The binder, an antibody Fv, covers a patch of helices and loops on a thioesterase domain-containing protein. Histidine, proline and tyrosine rings form one part of this surface, and loops bearing acidic residues and arginines form much of the rest. All structures and binding effects are computed, and none has been tested by experiment.

Target sequence: MTENNTQHAPVRAAAPTTLTAEEIKAQLTESGIPEHLHPYFPRGLGELIPAMGIKFQELTAERTVATMPVAGNTQPIGLLHGGANVVLAETLGSLSAGVHGGEDLVAVGVDINATHVRPAVSGVVTATCTAVKLGRTLCIHSIDIVDERGRTTCTARITNMLIPRPTA

Starting heavy and light chains: VH: QVQLVQSGAEVKKPGASVKVSCKASGYPFVSRKTNWMRQAPGQGLEWMGWIDTFDGETKYADKFQGRVTFTLDTSISTAYMELSRLRSDDTAVYYCARGYQGVDAFAYWGQGTLVTVSS VL: DVVMTQSPLSLPVTLGQPASISCRSSQSLIKSLGNNNLHWYLQKPGQSPQLLIYKAKYRASGVPDRFSGSGSGTDFTLKISRVEAEDVGVYYCMQSVQTPYTFGQGTKLEIK

In silico complex, binder last:
């Protein structure tokens, strides 16, 4: 039956929307999540990834490539928000580490560090995440973000720790 | 594009050992574990164990513990299964297999290696 | 060890008709994400096994949509909506919830 529709949700965060299985499949496919990884997203991508327009071209433990539009992610002067680059980097690194962890381990963030080296003013940025270390306990990824002309806008590094998945 | 190519058929006498290779090719972003199965003539599939290609950790089914050894040569993208003290009931087709990356369902299988143990 | 039991073991089917294969496990195959770690393979005559369905309900790449999987916990079903000649072979379920990974006995699908 229908999810509980809380009319007049508070101004602060609304209750998460429950997607149907069909809506989740459509969201994952549209966002470029490889089909074999769909079981890892039983509730879809959450709110932030779709809201920021992040789309995946590749998603593996060793290499992940995704795009993000400037539109919808701007800071007060109209440039791509620097924090949006950090969210993009975090997303790619965390998902890559999760793929390495497989069915028994989950990636949890330890730290991320980012240096913003050029503004992006329009169009789409592309992030390339590559593994620096894929260990039993730690994953380290480097993320480079470029504009449509191939110029680096941000460079980042993220560390994730792999821990056992909680039991259902 | 991902292929697992196994070594050719073997005929062995009881008490000998056999070593089967499994070479991965393509740009395989596949699961980190190489799994080994066997199938005796006219019988079902039997899991023998896996080797983790990132760190060499192994898991062997109890039935094969002490007789089977998995190894890696990462320089040539090849996993090996060695089964010792062969018996006639070890006659089977041996398979290597790997899943999609992050998944333990076997999406990629080698072509199989027939090992015949006869006295 | 998790025991996997298939039925039927032999399944003669008329071309174009549906087919259904059952797989039961001695314990739940659900892990922390709520997925069922139950997978279906087809071994066509003279070939290596090929993955059909993973995690109970997801079709592997290249598998026709006439194949579907359902079920949860301990009871699972593979369905073929319209059997074609190329579907002949032996179908296996497998669990990957814990080692040793275990297969069902196999179901031989034949055209009558």
């Amino acid at each position: 039956m229908t999810e509980n529709n809380t009319q007049h949700a508070p101004v602060r965060a609304a209750a998460p929307t429950t997607l149907t299985a069909e809506e989740i499949k459509a969201q994952l496919t549209e966002s470029g999540i490889p089909e074999h990884l769909h079981p890892y997203f039983p509730r879809g991508l959450g709110e932030l990834i779709p809201a920021m327009g992040i789309k995946f071209q590749e998603l593996t433990a060793e290499r992940t490539v995704a795009t993000m539009p400037v539109a919808g992610n701007t800071q007060p002067i109209g440039l791509l928000h620097g924090g949006a680059n950090v969210v993009l980097a975090e997303t790619l690194g965390s998902l890559s580490a999760g793929v390495h962890g497989g069915e028994d381990l989950v990636a949890v963030g330890v730290d991320i560090n980012a240096t913003h080296v050029r503004p992006a003013v329009s169009g789409v940025v592309t992030a390339t995440c590559t593994a620096v270390k894929l260990g039993r306990t730690l994953c380290i990824h480097s993320i480079d973000i470029v504009d449509e002309r191939g110029r680096t806008t941000c460079t980042a590094r993220i560390t994730n720790m792999l821990i056992p998945r909680p039991t259902a | 594009q991902v292929q697992l190519v196994q070594s050719g058929a073997e005929v062995k006498k009881p008490g000998a050992s056999v070593k089967v290779s499994c070479k991965a090719s393509g740009y395989p972003f596949v699961s980190r574990k190489t799994n080994w199965m066997r199938q005796a003539p006219g019988q079902g599939l039997e899991w023998m164990g896996w080797i983790d290609t990132f760190d060499g950790e192994t898991k062997y089914a109890d039935k094969f513990q002490g007789r089977v050894t998995f190894t890696l040569d990462t320089s040539i993208s090849t996993a090996y299964m060695e089964l010792s003290r062969l018996r006639s009931d070890d006659t089977a087709v041996y398979y290597c297999a790997r899943g999609y990356q992050g998944v333990d369902a076997f999406a990629y299988w080698g072509q199989g290696t027939l090992v015949t143990v006869s006295s | 060890d998790v025991v996997m039991t298939q039925s039927p073991l032999s399944l003669p089917v008329t071309l174009g008709q549906p087919a259904s294969i059952s797989c039961r496990s001695s314990q739940s195959l659900i892990k922390s994400l709520g997925n069922n770690n139950l997978h279906w393979y087809l071994q066509k005559p003279g070939q290596s096994p090929q993955l059909l369905i993973y995690k109970a309900k997801y079709r592997a790449s290249g598998v026709p949509d006439r194949f579907s999987g359902s079920g949860s916990g301990t009871d699972f079903t593979l369905k073929i909506s319209r059997v074609e000649a190329e579907d002949v072979g032996v179908y296996y379920c497998m669990q990957s919830v814990q080692t040793p990974y275990t297969f069902g006995q196999g179901t031989k699908l034949e055209i009558k």

Residues are numbered sequentially along each chain, not by an antibody scheme. In the starting model, CDR-H3 runs across target H36, Y40, V99 and E103, while CDR-H2 meets target H100 and R136. The light chain covers the helix around target P39 and reaches target E103, D104 and R165. Each mutant is compared with the parent sequence, meaning the best design up to that point.

## Mutant 1: heavy G102H

Heavy G102H, in CDR-H3, is predicted to weaken binding greatly. The glycine hydrogen-bonds through its backbone to target Y40, an approach that may leave little room for a side chain. The mutant cannot be placed reliably on the target, so the histidine's contacts are unknown. The glycine stays.

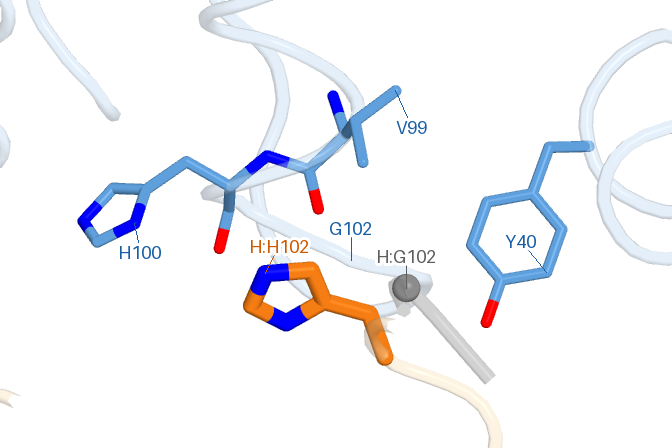
Heavy G102H, with the old residue in gray, the new side chain in orange, and target Y40, V99, H100 and G102 in blue. The close-ups each come from a single predicted structure, whose polar contacts are dashed; only those that persist from model to model count as bonds in the text.

## Mutant 2: heavy D104Y, light N37H and Y54N

With heavy D104Y, light N37H and light Y54N together, predicted affinity falls. In the parent sequence, heavy D104 in CDR-H3 makes a backbone hydrogen bond to target E103 despite their like charges, and light N37 in CDR-L1 grazes the same glutamate. Light Y54, a framework residue, rests against target H36 and hydrogen-bonds to the backbone of target E35 and H36.

Losing that ring may outweigh any relief of charge repulsion, but the mutant's modeled arrangement is too uncertain to show this. No mutation can be blamed individually, and none is kept.

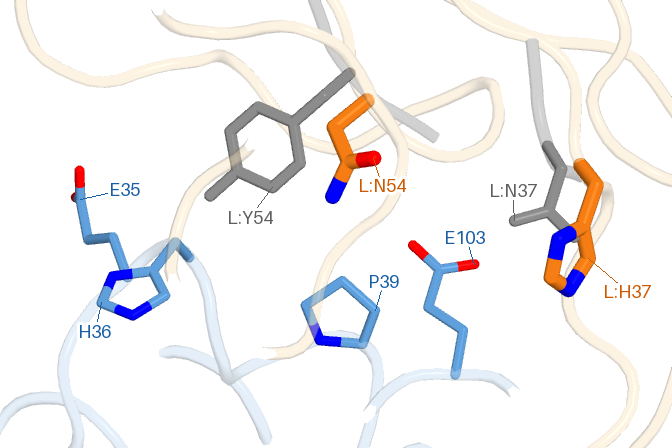
Light Y54N and N37H, shown with target E35, H36, P39 and E103.

## Mutant 3: heavy F54Y, light S32R and L33I

Combining heavy F54Y with light S32R and L33I lowers predicted affinity sharply. Heavy F54 in CDR-H2 lies against target H100. In CDR-L1, light S32 touches target R165, and light L33 contacts both that arginine and target Y40.

An arginine beside target R165 could be repelled, while the added hydroxyl and the beta-branched isoleucine could disturb close fits. No dependable model of the complex is available to separate these possibilities, and the parent sequence is unchanged.

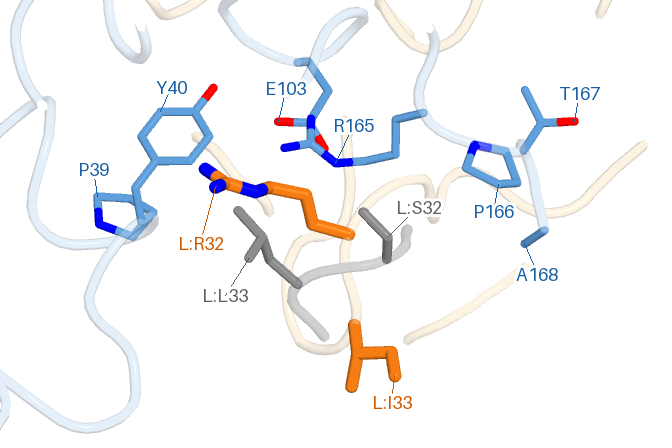
Light S32R and L33I near target P39, Y40, E103 and R165 through A168.

## Mutant 4: heavy F29S

Heavy F29S, in CDR-H1, is predicted to strengthen binding. The phenylalanine leans on target T60, which the serine only brushes, and nearby heavy R32 gains packing against target H100. A large hydrophobic ring seems unnecessary beside this polar target loop, and removing it may let CDR-H1 settle more favorably. This mutant becomes the parent sequence.

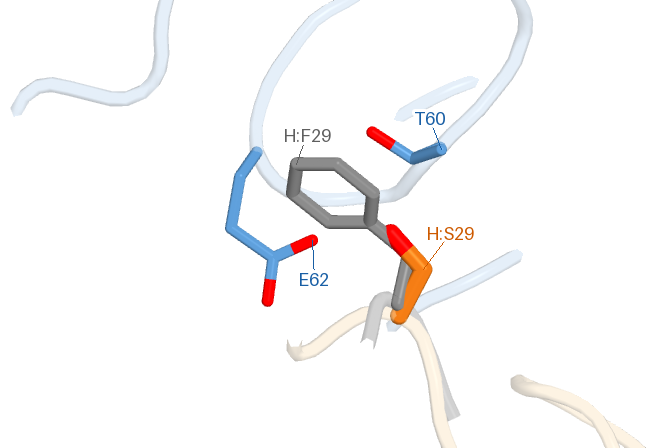
Heavy F29S beside target T60 and E62.

## Mutant 5: light N37K

Predicted affinity falls steeply with light N37K. The asparagine makes only glancing contact with target E103. Lysine might seem a natural partner for that acid, but the mutant yields no trustworthy binding geometry, and the contacts do not explain the loss. Light N37 is retained.

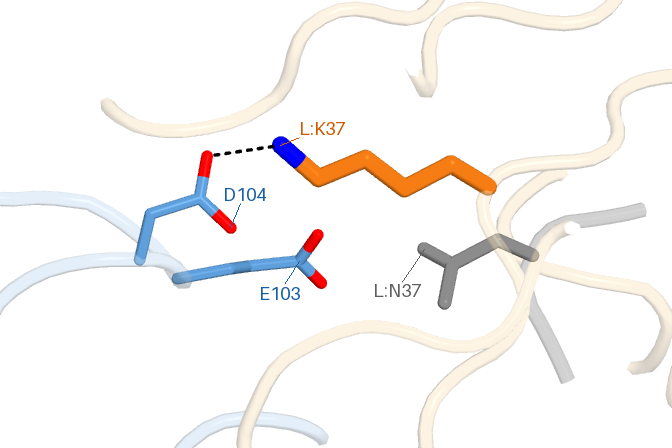
Light N37K with target E103 and D104.

## Mutant 6: heavy G102Y

Heavy G102Y is predicted to weaken binding. The tyrosine fits against target L37, Y40, V99, G102 and E103, but the backbone hydrogen bond to target Y40 disappears. Elsewhere, heavy R32 loses a hydrogen bond to the backbone of target H100, heavy V103 leaves target H36, and light L33 leaves target Y40.

The ring appears to win its contacts by displacing others, consistent with a site best suited to glycine. The mutation is dropped.

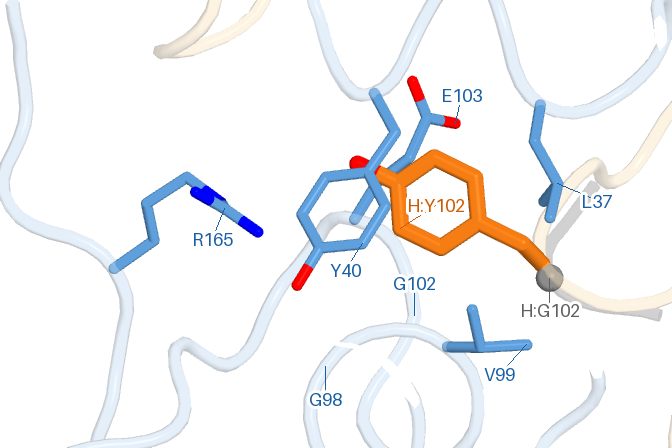
Heavy G102Y among target L37, Y40, V99, G102 and E103.

## Mutant 7: heavy V103I, light L33F and N37D

Heavy V103I, light L33F and light N37D together cause a large fall in predicted affinity. In the parent sequence, heavy V103 sits against target H36, light L33 meets target Y40 and R165, and light N37 skims target E103.

The mutations enlarge both hydrophobic side chains and put an acid near a glutamate, so crowding and repulsion are plausible causes. The mutant's placement is too uncertain to confirm either, and the set is discarded.

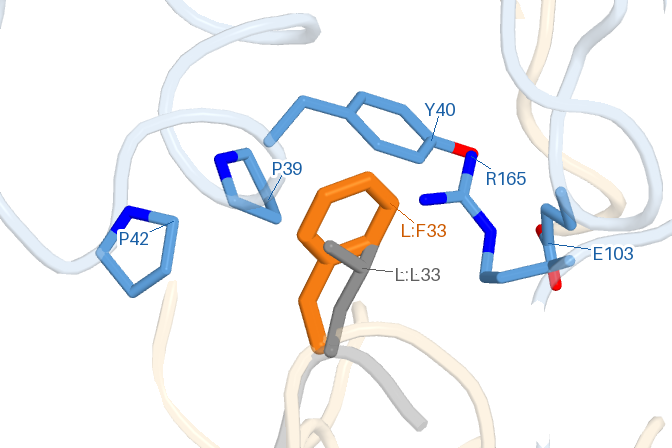
Light L33F in the triple mutant, with target P39, Y40, P42, E103 and R165.

## Mutant 8: light L33F

On its own, light L33F is predicted to weaken binding severely. The phenylalanine keeps the leucine's contacts with target Y40 and R165 and also reaches target P42. Light S32 gains a hydrogen bond to the backbone of target E103, while light K31 loses its packing against that residue.

These changes do not readily explain so large a loss, although a flat, rigid ring may fit the site less well than leucine. The parent sequence keeps light L33.

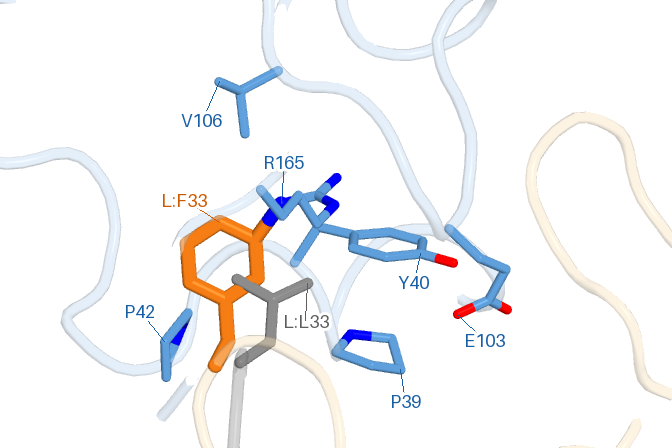
Light L33F alone, with target P39, Y40, P42, E103, V106 and R165.

## Mutant 9: heavy G102D

Heavy G102D sends predicted affinity far below that of the parent sequence. Aspartate adds both volume and charge where the glycine backbone bonds to target Y40, and its own contacts cannot be modeled reliably. Repulsion from nearby target E103 may contribute, but the losses with histidine and tyrosine point to a broader need for glycine's small size or backbone flexibility. Glycine again stays.

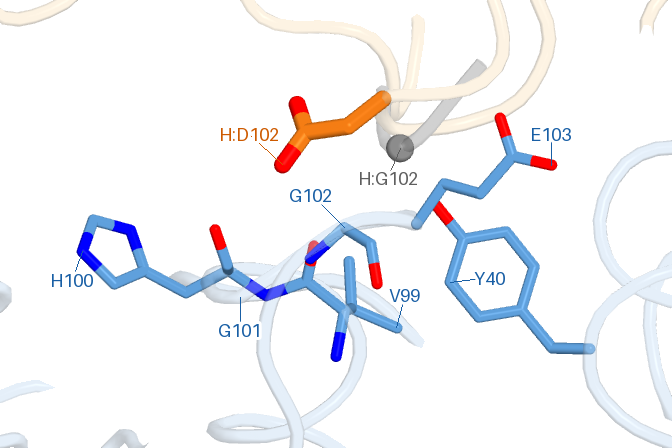
Heavy G102D near target Y40 and V99 through E103.

## Mutant 10: heavy F54L, light S32T and Y54F

Predicted affinity rises with heavy F54L, light S32T and light Y54F. At heavy position 54, leucine preserves the contact with target H100 and exchanges target L134 for G135 and R136. Light T32 stays against target R165, gives up the serine's contact with target T167, and hydrogen-bonds to the target backbone at E103 instead of P166. Light K31 loses its packing against target E103.

Light F54 lacks the tyrosine's hydrogen bonds to the backbone of target E35 and H36, but its ring now covers target P39 as well as H36. Those bonds thus appear dispensable in this combination, though the gain cannot be assigned to any one mutation. All three enter the parent sequence, alongside heavy F29S.

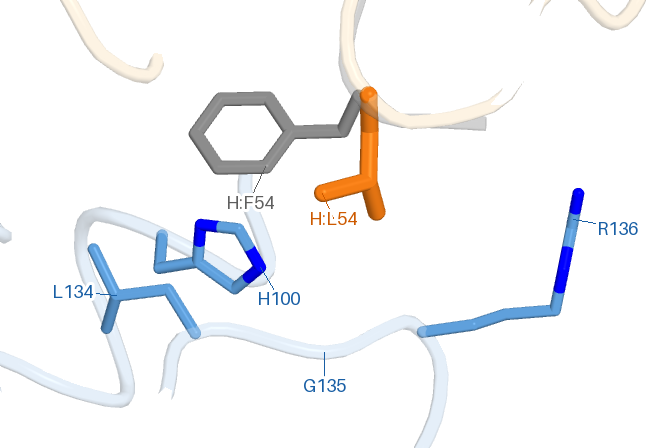
Heavy F54L with target H100, L134, G135 and R136.

## Mutant 11: heavy L54V

Heavy L54V is predicted to weaken binding greatly. Leucine spans target H100, G135 and R136, whereas valine reaches only H100. Light T32 also loses its hydrogen bond to the backbone of target E103. Valine is probably too short to bridge the target's helix and the neighboring loop, so hydrophobicity alone seems insufficient. Leucine is kept.

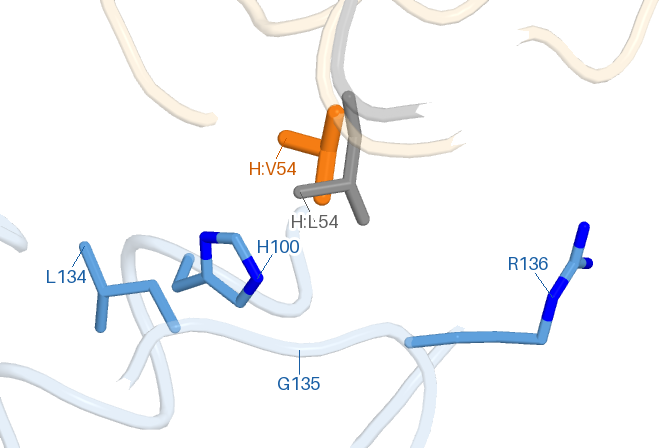
Heavy L54V beside target H100, L134, G135 and R136.

## Mutant 12: light Y58G

Light Y58G, in CDR-L2, brings a steep drop in predicted affinity. The tyrosine lies over target H38 and P39, while glycine makes no lasting contact. Light T32 also loses its hold on target E103 and R165. Aromatic rings sit well against proline, and this one may help steady the light chain on the target. It remains in the parent sequence.

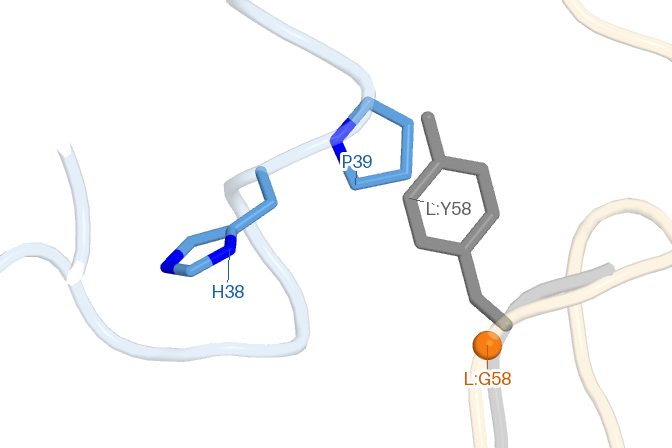
Light Y58G with target H38 and P39.

## Mutant 13: heavy D55Y

With heavy D55Y, in CDR-H2, predicted binding is much weaker. The aspartate forms a salt bridge with target R136. Tyrosine instead lies along that arginine and hydrogen-bonds to target H100 and the backbone of target G135, while heavy L54 loses contact with target H100. These neutral interactions apparently cannot make up for the lost charge pair and the disturbed neighbor. The aspartate is retained.

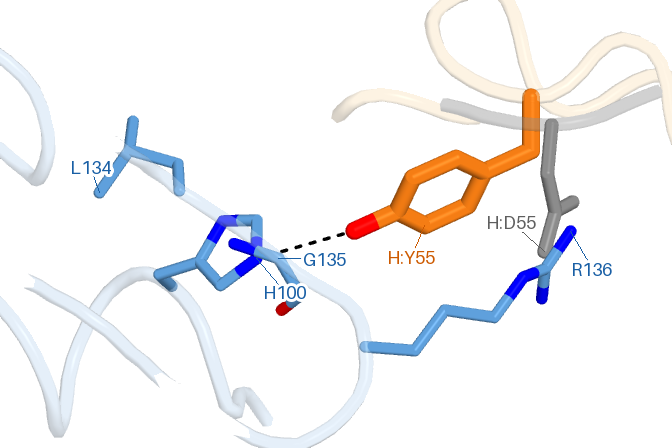
Heavy D55Y among target H100, L134, G135 and R136.

## Mutant 14: heavy Y100D, light L33F and N35Y

Heavy Y100D with light L33F and N35Y is predicted to weaken binding. Heavy D100 still touches target H36, though without a ring to offer it. Light F33 loses the leucine's contact with target Y40 and only grazes target P42 and R165. Light Y35 rests against target Y40, giving up the asparagine's packing and hydrogen bond at target P39.

Elsewhere, heavy K33 gains a salt bridge with target D104, light K55 meets target Y40, and light T32 switches its hydrogen bond from the backbone of target E103 to that of P166. Light L33F is a suspect given mutant 8, but its share is not isolated here. The parent sequence stands.

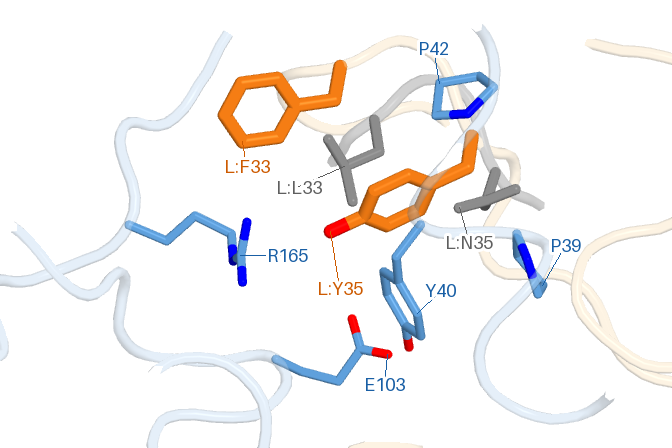
Light L33F and N35Y with target P39, Y40, P42, E103 and R165.

## The resulting design and its interface

The best design overall is mutant 10, carrying heavy F29S and F54L and light S32T and Y54F. Its predicted affinity is far above that of the starting design, and its interface is modeled with confidence.

Final heavy and light chains: VH: QVQLVQSGAEVKKPGASVKVSCKASGYPSVSRKTNWMRQAPGQGLEWMGWIDTLDGETKYADKFQGRVTFTLDTSISTAYMELSRLRSDDTAVYYCARGYQGVDAFAYWGQGTLVTVSS VL: DVVMTQSPLSLPVTLGQPASISCRSSQSLIKTLGNNNLHWYLQKPGQSPQLLIFKAKYRASGVPDRFSGSGSGTDFTLKISRVEAEDVGVYYCMQSVQTPYTFGQGTKLEIK

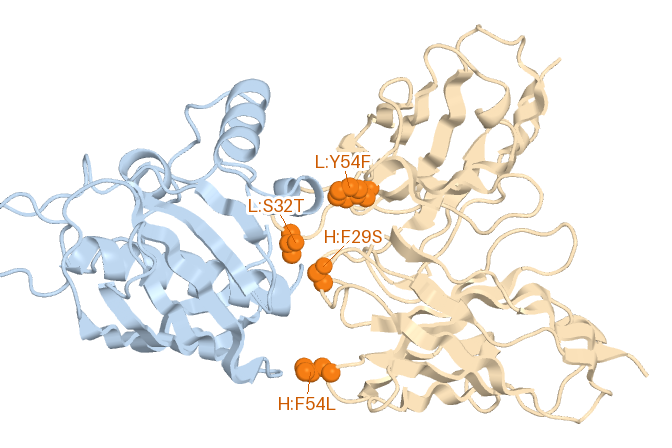
The whole final complex, with the target in pale blue, the binder in pale orange, and side chains that differ from the start as orange spheres.

On the heavy chain, the predictions favor glycine at 102 against target Y40, leucine at 54 spanning target H100 and R136, and an acid at 55 paired with that arginine. Small, polar serine is preferred to phenylalanine at heavy 29. Heavy R32, E57, Y100, Q101 and D104 also support the modeled interface, though none is varied alone.

On the light chain, they favor aromatic rings at 54 and 58 over target H36, H38 and P39, and leucine at 33 against target Y40, P42 and R165. Light F54 and T32 are supported only in combination with heavy L54. Light N35 holds target P39, and light K31 and K55, never varied, pair with target D104 and E103, respectively.

The predictions argue against adding a side chain at heavy 102, shortening heavy L54, replacing the acid at heavy 55 with a ring, placing phenylalanine at light 33 or lysine at light 37, and stripping the ring from light 58. On this surface, a bulkier residue that makes new contacts often does so at its neighbors' expense, and predicted affinity falls.